# Designing an antibody Fv against a halobacterial protein

The target is a pyridoxamine 5'-phosphate oxidase N-terminal domain-containing protein from Halobacteria.

Target sequence: MEGSESNSESRGKQADDQLPGSDGEHEIQAELGTEERARRFYDSAMKESLTERMQSFIDDRIMFFLSTADGDGETDCSPRFGPKGFVNVLDEDRIAYPEYRGNGVQASLGNMRENPQATLLFVDWWETTVGLHVNGAVTLREDLPEAVDLTDVDKTKVWVELDVEEAYIHCAKHVPQLAIEEFSPPWGTDDMEAKKAGYFVDSESEPERATTE

Starting Fv, numbered sequentially along each chain: VH: EVQLQESGPSLVKPSQTLSLTCSVTGDSSTNPSLSWIRKFPGNKLEYMGYITSNGLTEYHPSLKSRISITRDTSKNQYYLQLNSVTTEDTATYYCARRKLYYWGQGTSVTVSS VL: DIVLTQSPATLSVTPGDSVSLSCRASQSIQAQLHWYQQKSHESPRLLIKYATQSVSGIPSRFSGSGSGTDFTLSINSVETEDFGMYFCQQRYDYIYTFGGGTKLEIK

This is the structural model for those sequences.
Amino acid sequence: MEGSESNSESRGKQADDQLPGSDGEHEIQAELGTEERARRFYDSAMKESLTERMQSFIDDRIMFFLSTADGDGETDCSPRFGPKGFVNVLDEDRIAYPEYRGNGVQASLGNMRENPQATLLFVDWWETTVGLHVNGAVTLREDLPEAVDLTDVDKTKVWVELDVEEAYIHCAKHVPQLAIEEFSPPWGTDDMEAKKAGYFVDSESEPERATTE
Amino acid sequence: EVQLQESGPSLVKPSQTLSLTCSVTGDSSTNPSLSWIRKFPGNKLEYMGYITSNGLTEYHPSLKSRISITRDTSKNQYYLQLNSVTTEDTATYYCARRKLYYWGQGTSVTVSS
Amino acid sequence: DIVLTQSPATLSVTPGDSVSLSCRASQSIQAQLHWYQQKSHESPRLLIKYATQSVSGIPSRFSGSGSGTDFTLSINSVETEDFGMYFCQQRYDYIYTFGGGTKLEIK
Repeated sequence: MEGSESNSESRGKQADDQLPGSDGEHEIQAELGTEERARRFYDSAMKESLTERMQSFIDDRIMFFLSTADGDGETDCSPRFGPKGFVNVLDEDRIAYPEYRGNGVQASLGNMRENPQATLLFVDWWETTVGLHVNGAVTLREDLPEAVDLTDVDKTKVWVELDVEEAYIHCAKHVPQLAIEEFSPPWGTDDMEAKKAGYFVDSESEPERATTE
Repeated sequence: EVQLQESGPSLVKPSQTLSLTCSVTGDSSTNPSLSWIRKFPGNKLEYMGYITSNGLTEYHPSLKSRISITRDTSKNQYYLQLNSVTTEDTATYYCARRKLYYWGQGTSVTVSS
Repeated sequence: DIVLTQSPATLSVTPGDSVSLSCRASQSIQAQLHWYQQKSHESPRLLIKYATQSVSGIPSRFSGSGSGTDFTLSINSVETEDFGMYFCQQRYDYIYTFGGGTKLEIK
């Protein structure tokens, strides 16, 4: 009878109240004896919506790493850069950023079509060295009237709108502090000289100078 | 942990205003976004509208002329007003977090003379 | 309004049967569809989010598939506690709409 009385009525409700995170991470926590520490993190640090401070943090960012996976679960990770505030905070549950035709490869958009989940990992390399994980479900929209495109580039784009499911801090202690030497990227442009498409191509072929396609 | 509870009258006369309150507890978010939903006799669900954390509202087009969703930020309470009710507004009314993961218990409202 | 059409309206089965419930959207909603269960005198309960994603604490016999306009909720080996109403809900528009529901009942 010990401890089981609290479970009998609320099995469906306990299902709704279970811990964040995967079964796998909970198993590791049990194996390593860190369950109570993890619970304190889930209770205090992991949010289901963006706090005002998280919203301000995103508004100040010029970059994030985008993590996606295809329909088979094969992952990709790709950085995204833009002017300060290029990721729009629409409200505490929604953020959006534009993907431009000029990027060319479209692997992240393809993954999101097949598996509409993504993580945006924002990092402040320059002042706070804090990172912010934002995990959620993706909607791809041709029009998003609430959003503002802050770049003056090729206007063919797809908005990636993320519905926030989890948001939490990345430990600052592991993020180095950096300085910006140059920041003038040709956002979404077809400028072929700015693209280094052949950098890792072997000597059997010339580095490809991208042409208009 | 998050709990929502609807309250208000169970009987309202035609042409009057239906006023309901949703009380939210156990939520660490300040001014979370909140939705109102109703279920008609016959099990048809209708999403009525929402209010966001910064106070913006959106309403179902068929209700837009007579609905108001408001809140009191100091009491963690949200309010539904539906003006000029008819018997077709008889339903069970729910509040829910905007994502609809957490629902209140519902409150039954009958509109009759 | 995005119209969600659920079929069948009623599905009579014996415990242990496996079943599929259909939801069709009047336009593409990508993966922006949730499935709910509602038993008598209870509030709706989320079963599947974003068409295919599991919800913590929901039995694994519930699964979702589809994207775009055609969506399916599958229940593998129905149990007696599964009888009730099932609704799909789109969230592609910010004013959500629901399907008309499928009643799952004992044969």

All structures and binding changes here are computational predictions, not experimental observations.

## The polar contacts

Q: What happens with heavy-chain Ser33→Tyr in CDR-H1 and light-chain Gln32→Phe in CDR-L1?

A: Predicted binding is far weaker, so the starting design remains the reference. The serine hydrogen-bonds to the target's Glu92, and the glutamine to its Thr139 and Val138 backbone. The variant cannot be placed reliably; either bulky ring might disrupt these bonds.

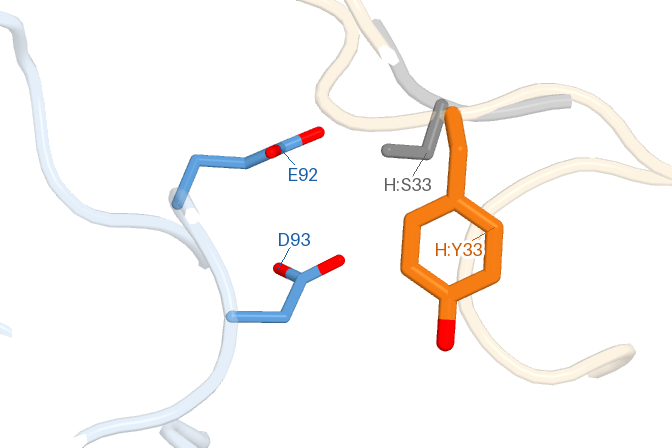
Heavy-chain Ser33→Tyr overlaid on the earlier pose near target Glu92 and Asp93, with the old side chain gray, the new orange and the target blue. Each close-up shows one of several predicted models, with close polar atoms joined by dashes; the text counts only contacts that most of the models share.

Q: How do light-chain Lys49→Asn in the framework and Arg91→His in CDR-L3 fare?

A: They come out far behind in the prediction. The original residues form salt bridges with the target's Glu165 and Asp163, respectively. No dependable pose emerges, but shorter, largely neutral replacements probably suit these acids poorly.

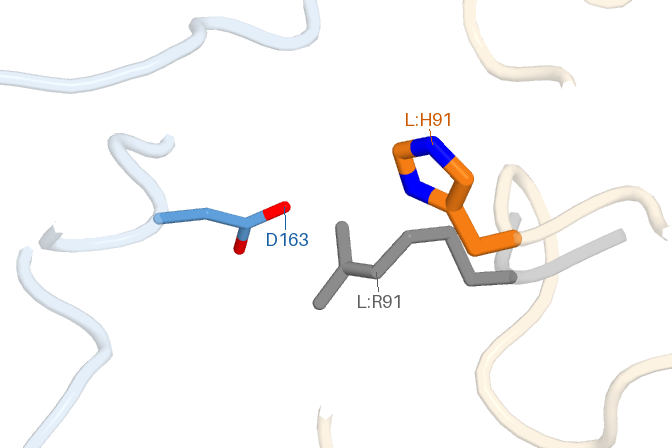
Light-chain Arg91→His beside target Asp163.

Q: What about heavy-chain Lys99→His and Tyr102→Phe in CDR-H3, with light-chain Gln30→Asn in CDR-L1?

A: This step is expected to reduce affinity sharply. In the reference, the lysine pairs with the target's Asp93 and bonds to its Glu48 and Val164 backbones. The tyrosine hydrogen-bonds to target Glu48, and the glutamine to the target's Leu140 backbone. The new pose is too uncertain to show which swap matters.

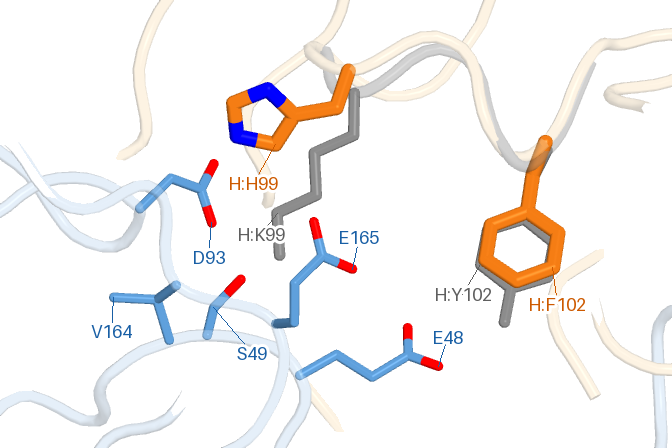
Heavy-chain Lys99→His and Tyr102→Phe overlaid on the earlier pose, near target Glu48, Asp93 and Val164.

Q: What does heavy-chain Tyr101→Phe in CDR-H3 do alone?

A: It is predicted to diminish binding greatly. The tyrosine rests against the target's Glu165 and hydrogen-bonds to it, whereas phenylalanine keeps no stable contact. Light-chain Arg91 gains a bond to target Thr139, but the missing hydroxyl apparently matters more.

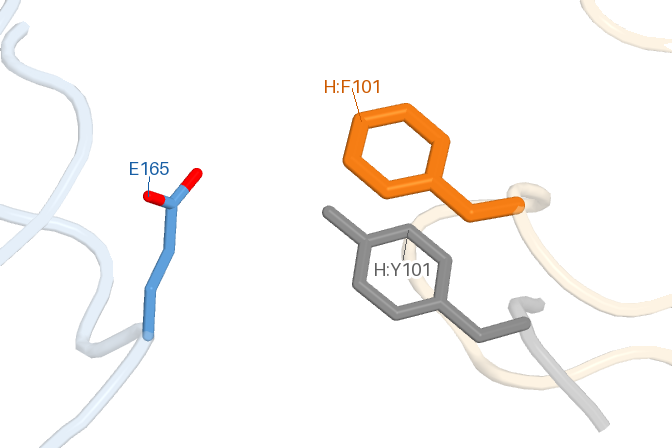
Heavy-chain Tyr101→Phe beside target Glu165.

## Around CDR-H1 and CDR-L3

Q: What follows from heavy-chain Thr30→Asp and Leu34→Lys, together with light-chain Tyr92→Phe?

A: The trio comes out ahead in the prediction and becomes the reference. The aspartate newly touches the target's Thr51, while heavy-chain position 34 still has no steady contact. The phenylalanine preserves the tyrosine's contact with target Thr139 and backbone bond to target Arg141.

As the pose shifts, heavy-chain Arg97 gains a salt bridge to target Glu48, and light-chain Tyr50 settles against target Glu165. These may help, though no swap earns individual credit.

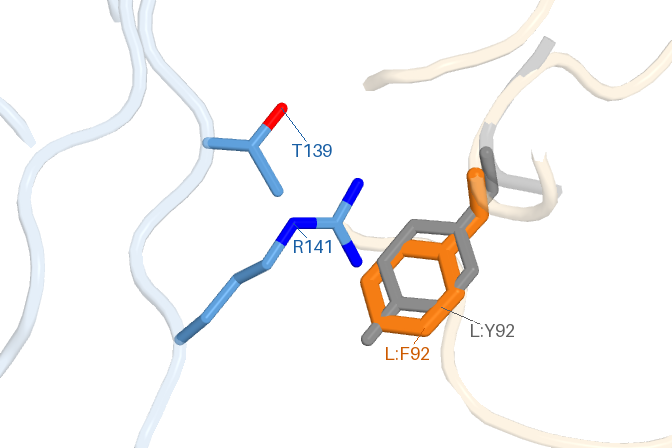
Light-chain Tyr92→Phe beside target Thr139 and Arg141.

Q: What if heavy-chain Pro32→Lys accompanies the reversal light-chain Phe92→Tyr?

A: Predicted binding is weaker, and the reference stands. The proline grazes the target's Ser49 and Glu92, the lysine only the latter. Light-chain position 92 keeps its contacts, while light-chain Gln30 stops nestling against target Leu140. These small differences leave the result largely unexplained.

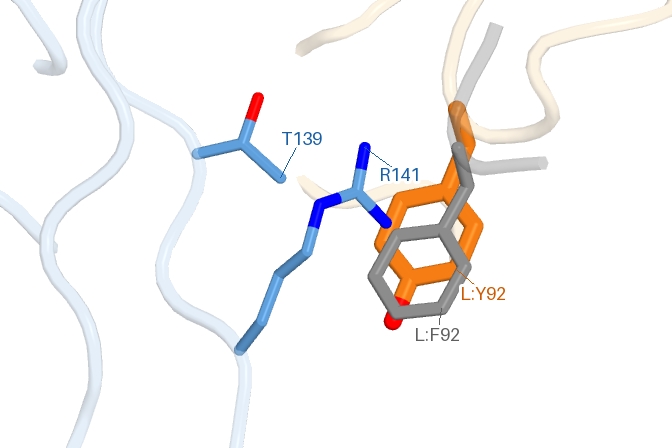
Light-chain Phe92→Tyr beside target Thr139 and Arg141.

Q: How does heavy-chain Ser33→Val combine with light-chain Tyr94→Phe?

A: The pair falls far behind in the prediction, with no trustworthy pose. Both swaps remove hydroxyls: the serine bonds to the target's Glu92, and the tyrosine to its Arg94 and Glu161. Either loss could leave polar groups without a partner.

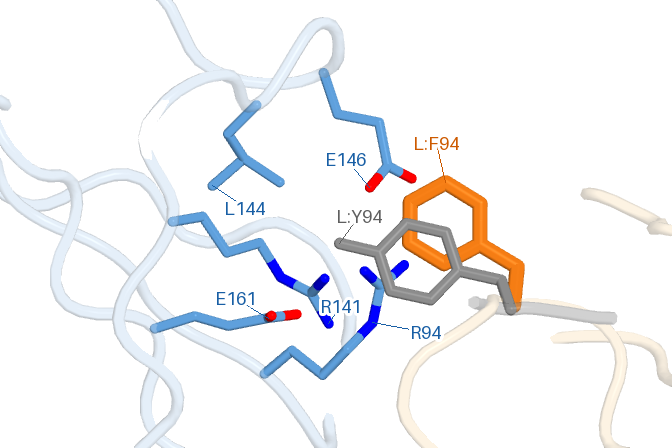
Light-chain Tyr94→Phe among target Arg94, Arg141, Glu146 and Glu161.

Q: What is the effect of light-chain Phe92→Pro?

A: It is expected to reduce affinity. Proline gives up the contact with the target's Thr139 and the backbone bond to its Arg141, which it now merely brushes. Bonds to target Gln117 and Glu161 also vanish as the pose moves. Proline's constrained backbone may fit this loop poorly.

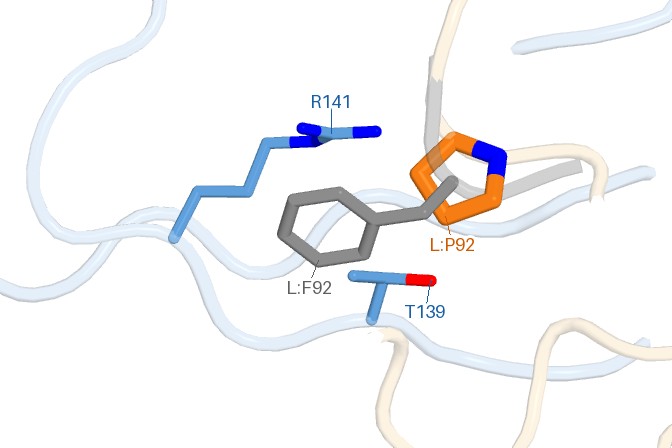
Light-chain Phe92→Pro beside target Thr139 and Arg141.

## The edges of the site

Q: How does light-chain Ala31→Phe in CDR-L1 perform?

A: It is predicted to boost binding and is carried forward. Alanine reaches only the target's Pro116, while phenylalanine also lies against its Arg113 and Glu114. The ring probably buries more surface, since even charged side chains offer nonpolar stems. In the shifted pose, light-chain Tyr94 gains contact with target Arg141, and light-chain Gln30 eases off target Leu140.

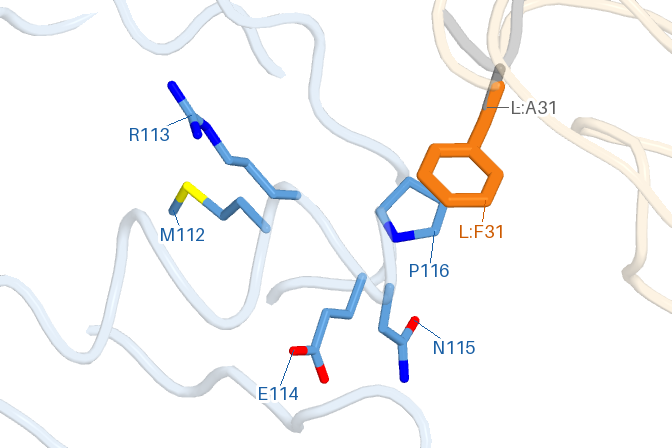
Light-chain Ala31→Phe near target Arg113, Glu114 and Pro116.

Q: What comes of heavy-chain Glu58→Tyr in CDR-H2 and Leu100→Gly in CDR-H3?

A: Predicted binding is stronger, making this the new reference. Neither old residue has a steady contact, nor does the glycine. The tyrosine hydrogen-bonds to the target's Glu146, plausibly a better match than another acid.

The pose adjusts: heavy-chain Arg98 gains a salt bridge to target Glu92, and light-chain Gln32 trades its bond to target Val138 for one to Asp163. Heavy-chain Tyr101 and Tyr102 lose some packing. Either swap could drive the gain.

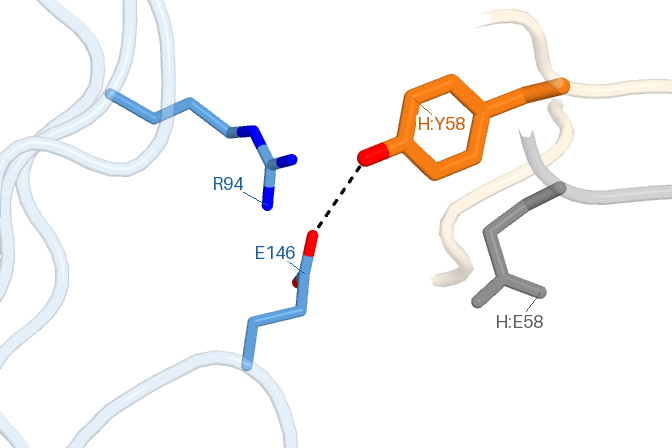
Heavy-chain Glu58→Tyr near target Arg94 and Glu146.

Q: And light-chain Phe31→Leu with Tyr50→Met in CDR-L2?

A: These are predicted to diminish binding substantially. Leucine retains only the contact with target Pro116. Methionine still touches the target's Ala137 but lacks the tyrosine's hydrogen bonds to its Asp163 and Glu165. Light-chain Lys49 and heavy-chain Tyr101 also release target Glu165, suggesting that this network is interdependent.

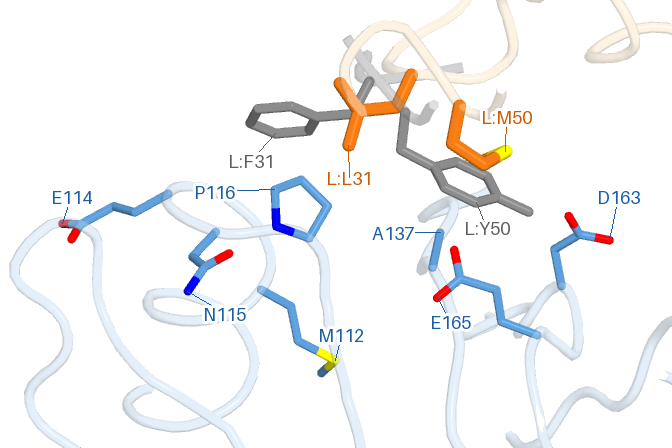
Light-chain Tyr50→Met and Phe31→Leu near target Pro116, Ala137, Asp163 and Glu165.

## The loops facing target residues 91 to 93

Q: Where do heavy-chain Ser53→Gly and Lys99→Gly, plus light-chain Gln32→Pro, leave the design?

A: It lands far behind in the prediction. The glycines lose the serine's bonds to target Glu92 and all the lysine's contacts, including the salt bridge to target Asp93. Proline only skims the target's Thr139, where glutamine bonds to both Thr139 and Asp163. With so much polar chemistry removed, no single cause stands out.

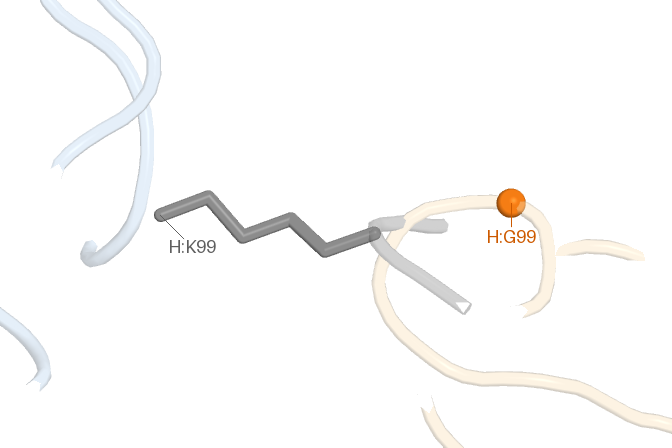
Heavy-chain Lys99→Gly, with the old binder overlaid on the new pose.

Q: What does heavy-chain Lys99→Phe do by itself?

A: Predicted binding is much weaker. The ring still touches the target's Asp93 but cannot form the salt bridge or bond to its Glu48 and Val164 backbones. Heavy-chain Arg98 takes over those backbone bonds, while other heavy-chain contacts slip. Lysine's charged tip thus seems important, consistent with the steps containing histidine or glycine here.

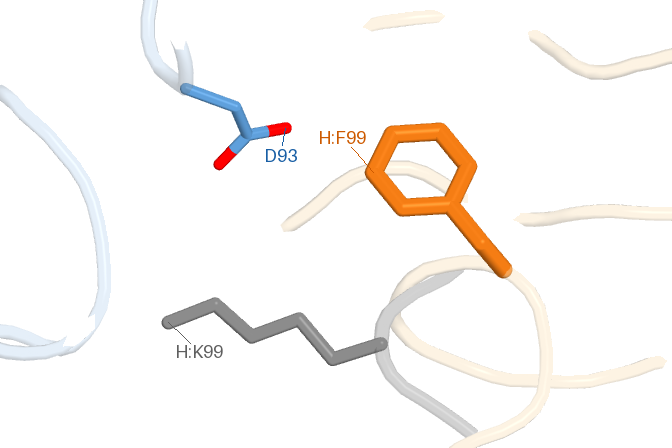
Heavy-chain Lys99→Phe beside target Asp93, with the old binder overlaid on the new pose.

Q: How about heavy-chain Ser53→Tyr in CDR-H2?

A: This swap is expected to reduce affinity. Tyrosine reaches and hydrogen-bonds to the target's Glu52. It keeps the backbone bond to target Glu92 but loses the serine's side-chain bond, and heavy-chain Arg98 loses its salt bridge there as the pose moves. A compact hydroxyl seems to fit better.

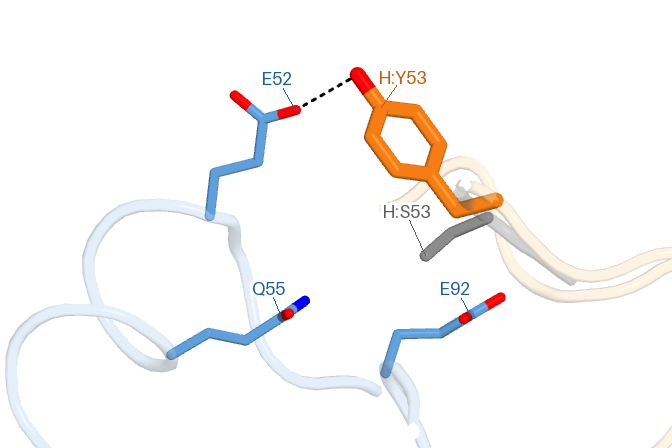
Heavy-chain Ser53→Tyr near target Glu52, Gln55 and Glu92.

Q: What results from heavy-chain Thr52→His with light-chain Gln30→His and Phe31→Val?

A: The combination comes out far behind in the prediction. In the reference, the threonine touches target Asp91, the glutamine bonds to the target's Leu140 backbone, and the phenylalanine covers the patch around target Pro116. Crowding or lost coverage could be responsible, but the variant has no reliable pose to tell us.

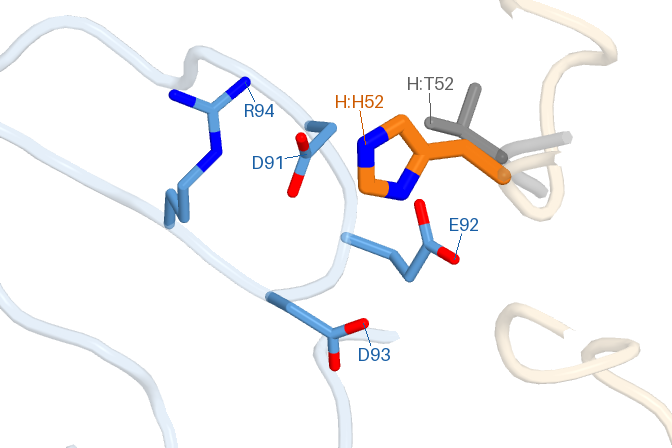
Heavy-chain Thr52→His near target Asp91, Glu92, Asp93 and Arg94.

## The whole interface

The best design carries heavy-chain Thr30→Asp, Leu34→Lys, Glu58→Tyr and Leu100→Gly, with light-chain Ala31→Phe and Tyr92→Phe. Its interface is modelled confidently, and its predicted binding is far stronger than the starting design's.

Final sequence: VH: EVQLQESGPSLVKPSQTLSLTCSVTGDSSDNPSKSWIRKFPGNKLEYMGYITSNGLTYYHPSLKSRISITRDTSKNQYYLQLNSVTTEDTATYYCARRKGYYWGQGTSVTVSS VL: DIVLTQSPATLSVTPGDSVSLSCRASQSIQFQLHWYQQKSHESPRLLIKYATQSVSGIPSRFSGSGSGTDFTLSINSVETEDFGMYFCQQRFDYIYTFGGGTKLEIK

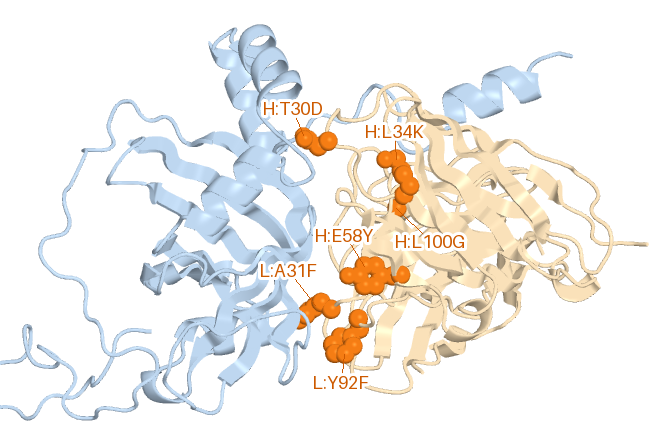
The final complex, with the target pale blue, the binder pale orange and side chains that differ from the start as orange spheres.

The predictions favor meeting this target's acids with positive charges and hydrogen-bond donors. Heavy-chain Arg97, Arg98 and Lys99 pair with target Glu48 and Asp91 through Asp93, while small hydroxyls at heavy-chain positions 33 and 53 serve target Glu92. Heavy-chain Tyr101 and light-chain Lys49 and Tyr50 surround target Glu165, and light-chain Gln32 bonds to target Thr139 and Asp163. Single swaps most clearly support keeping heavy-chain Lys99 and Tyr101.

Aromatic rings are favored at light-chain position 31, against target Arg113, Glu114 and Pro116, and at light-chain position 92, against target Thr139. Heavy-chain Tyr58 may help at target Glu146, though it is never tested alone. The predictions argue against stripping charges or hydroxyls from the central contacts, putting a bulky ring at heavy-chain position 53, or placing proline at light-chain position 92.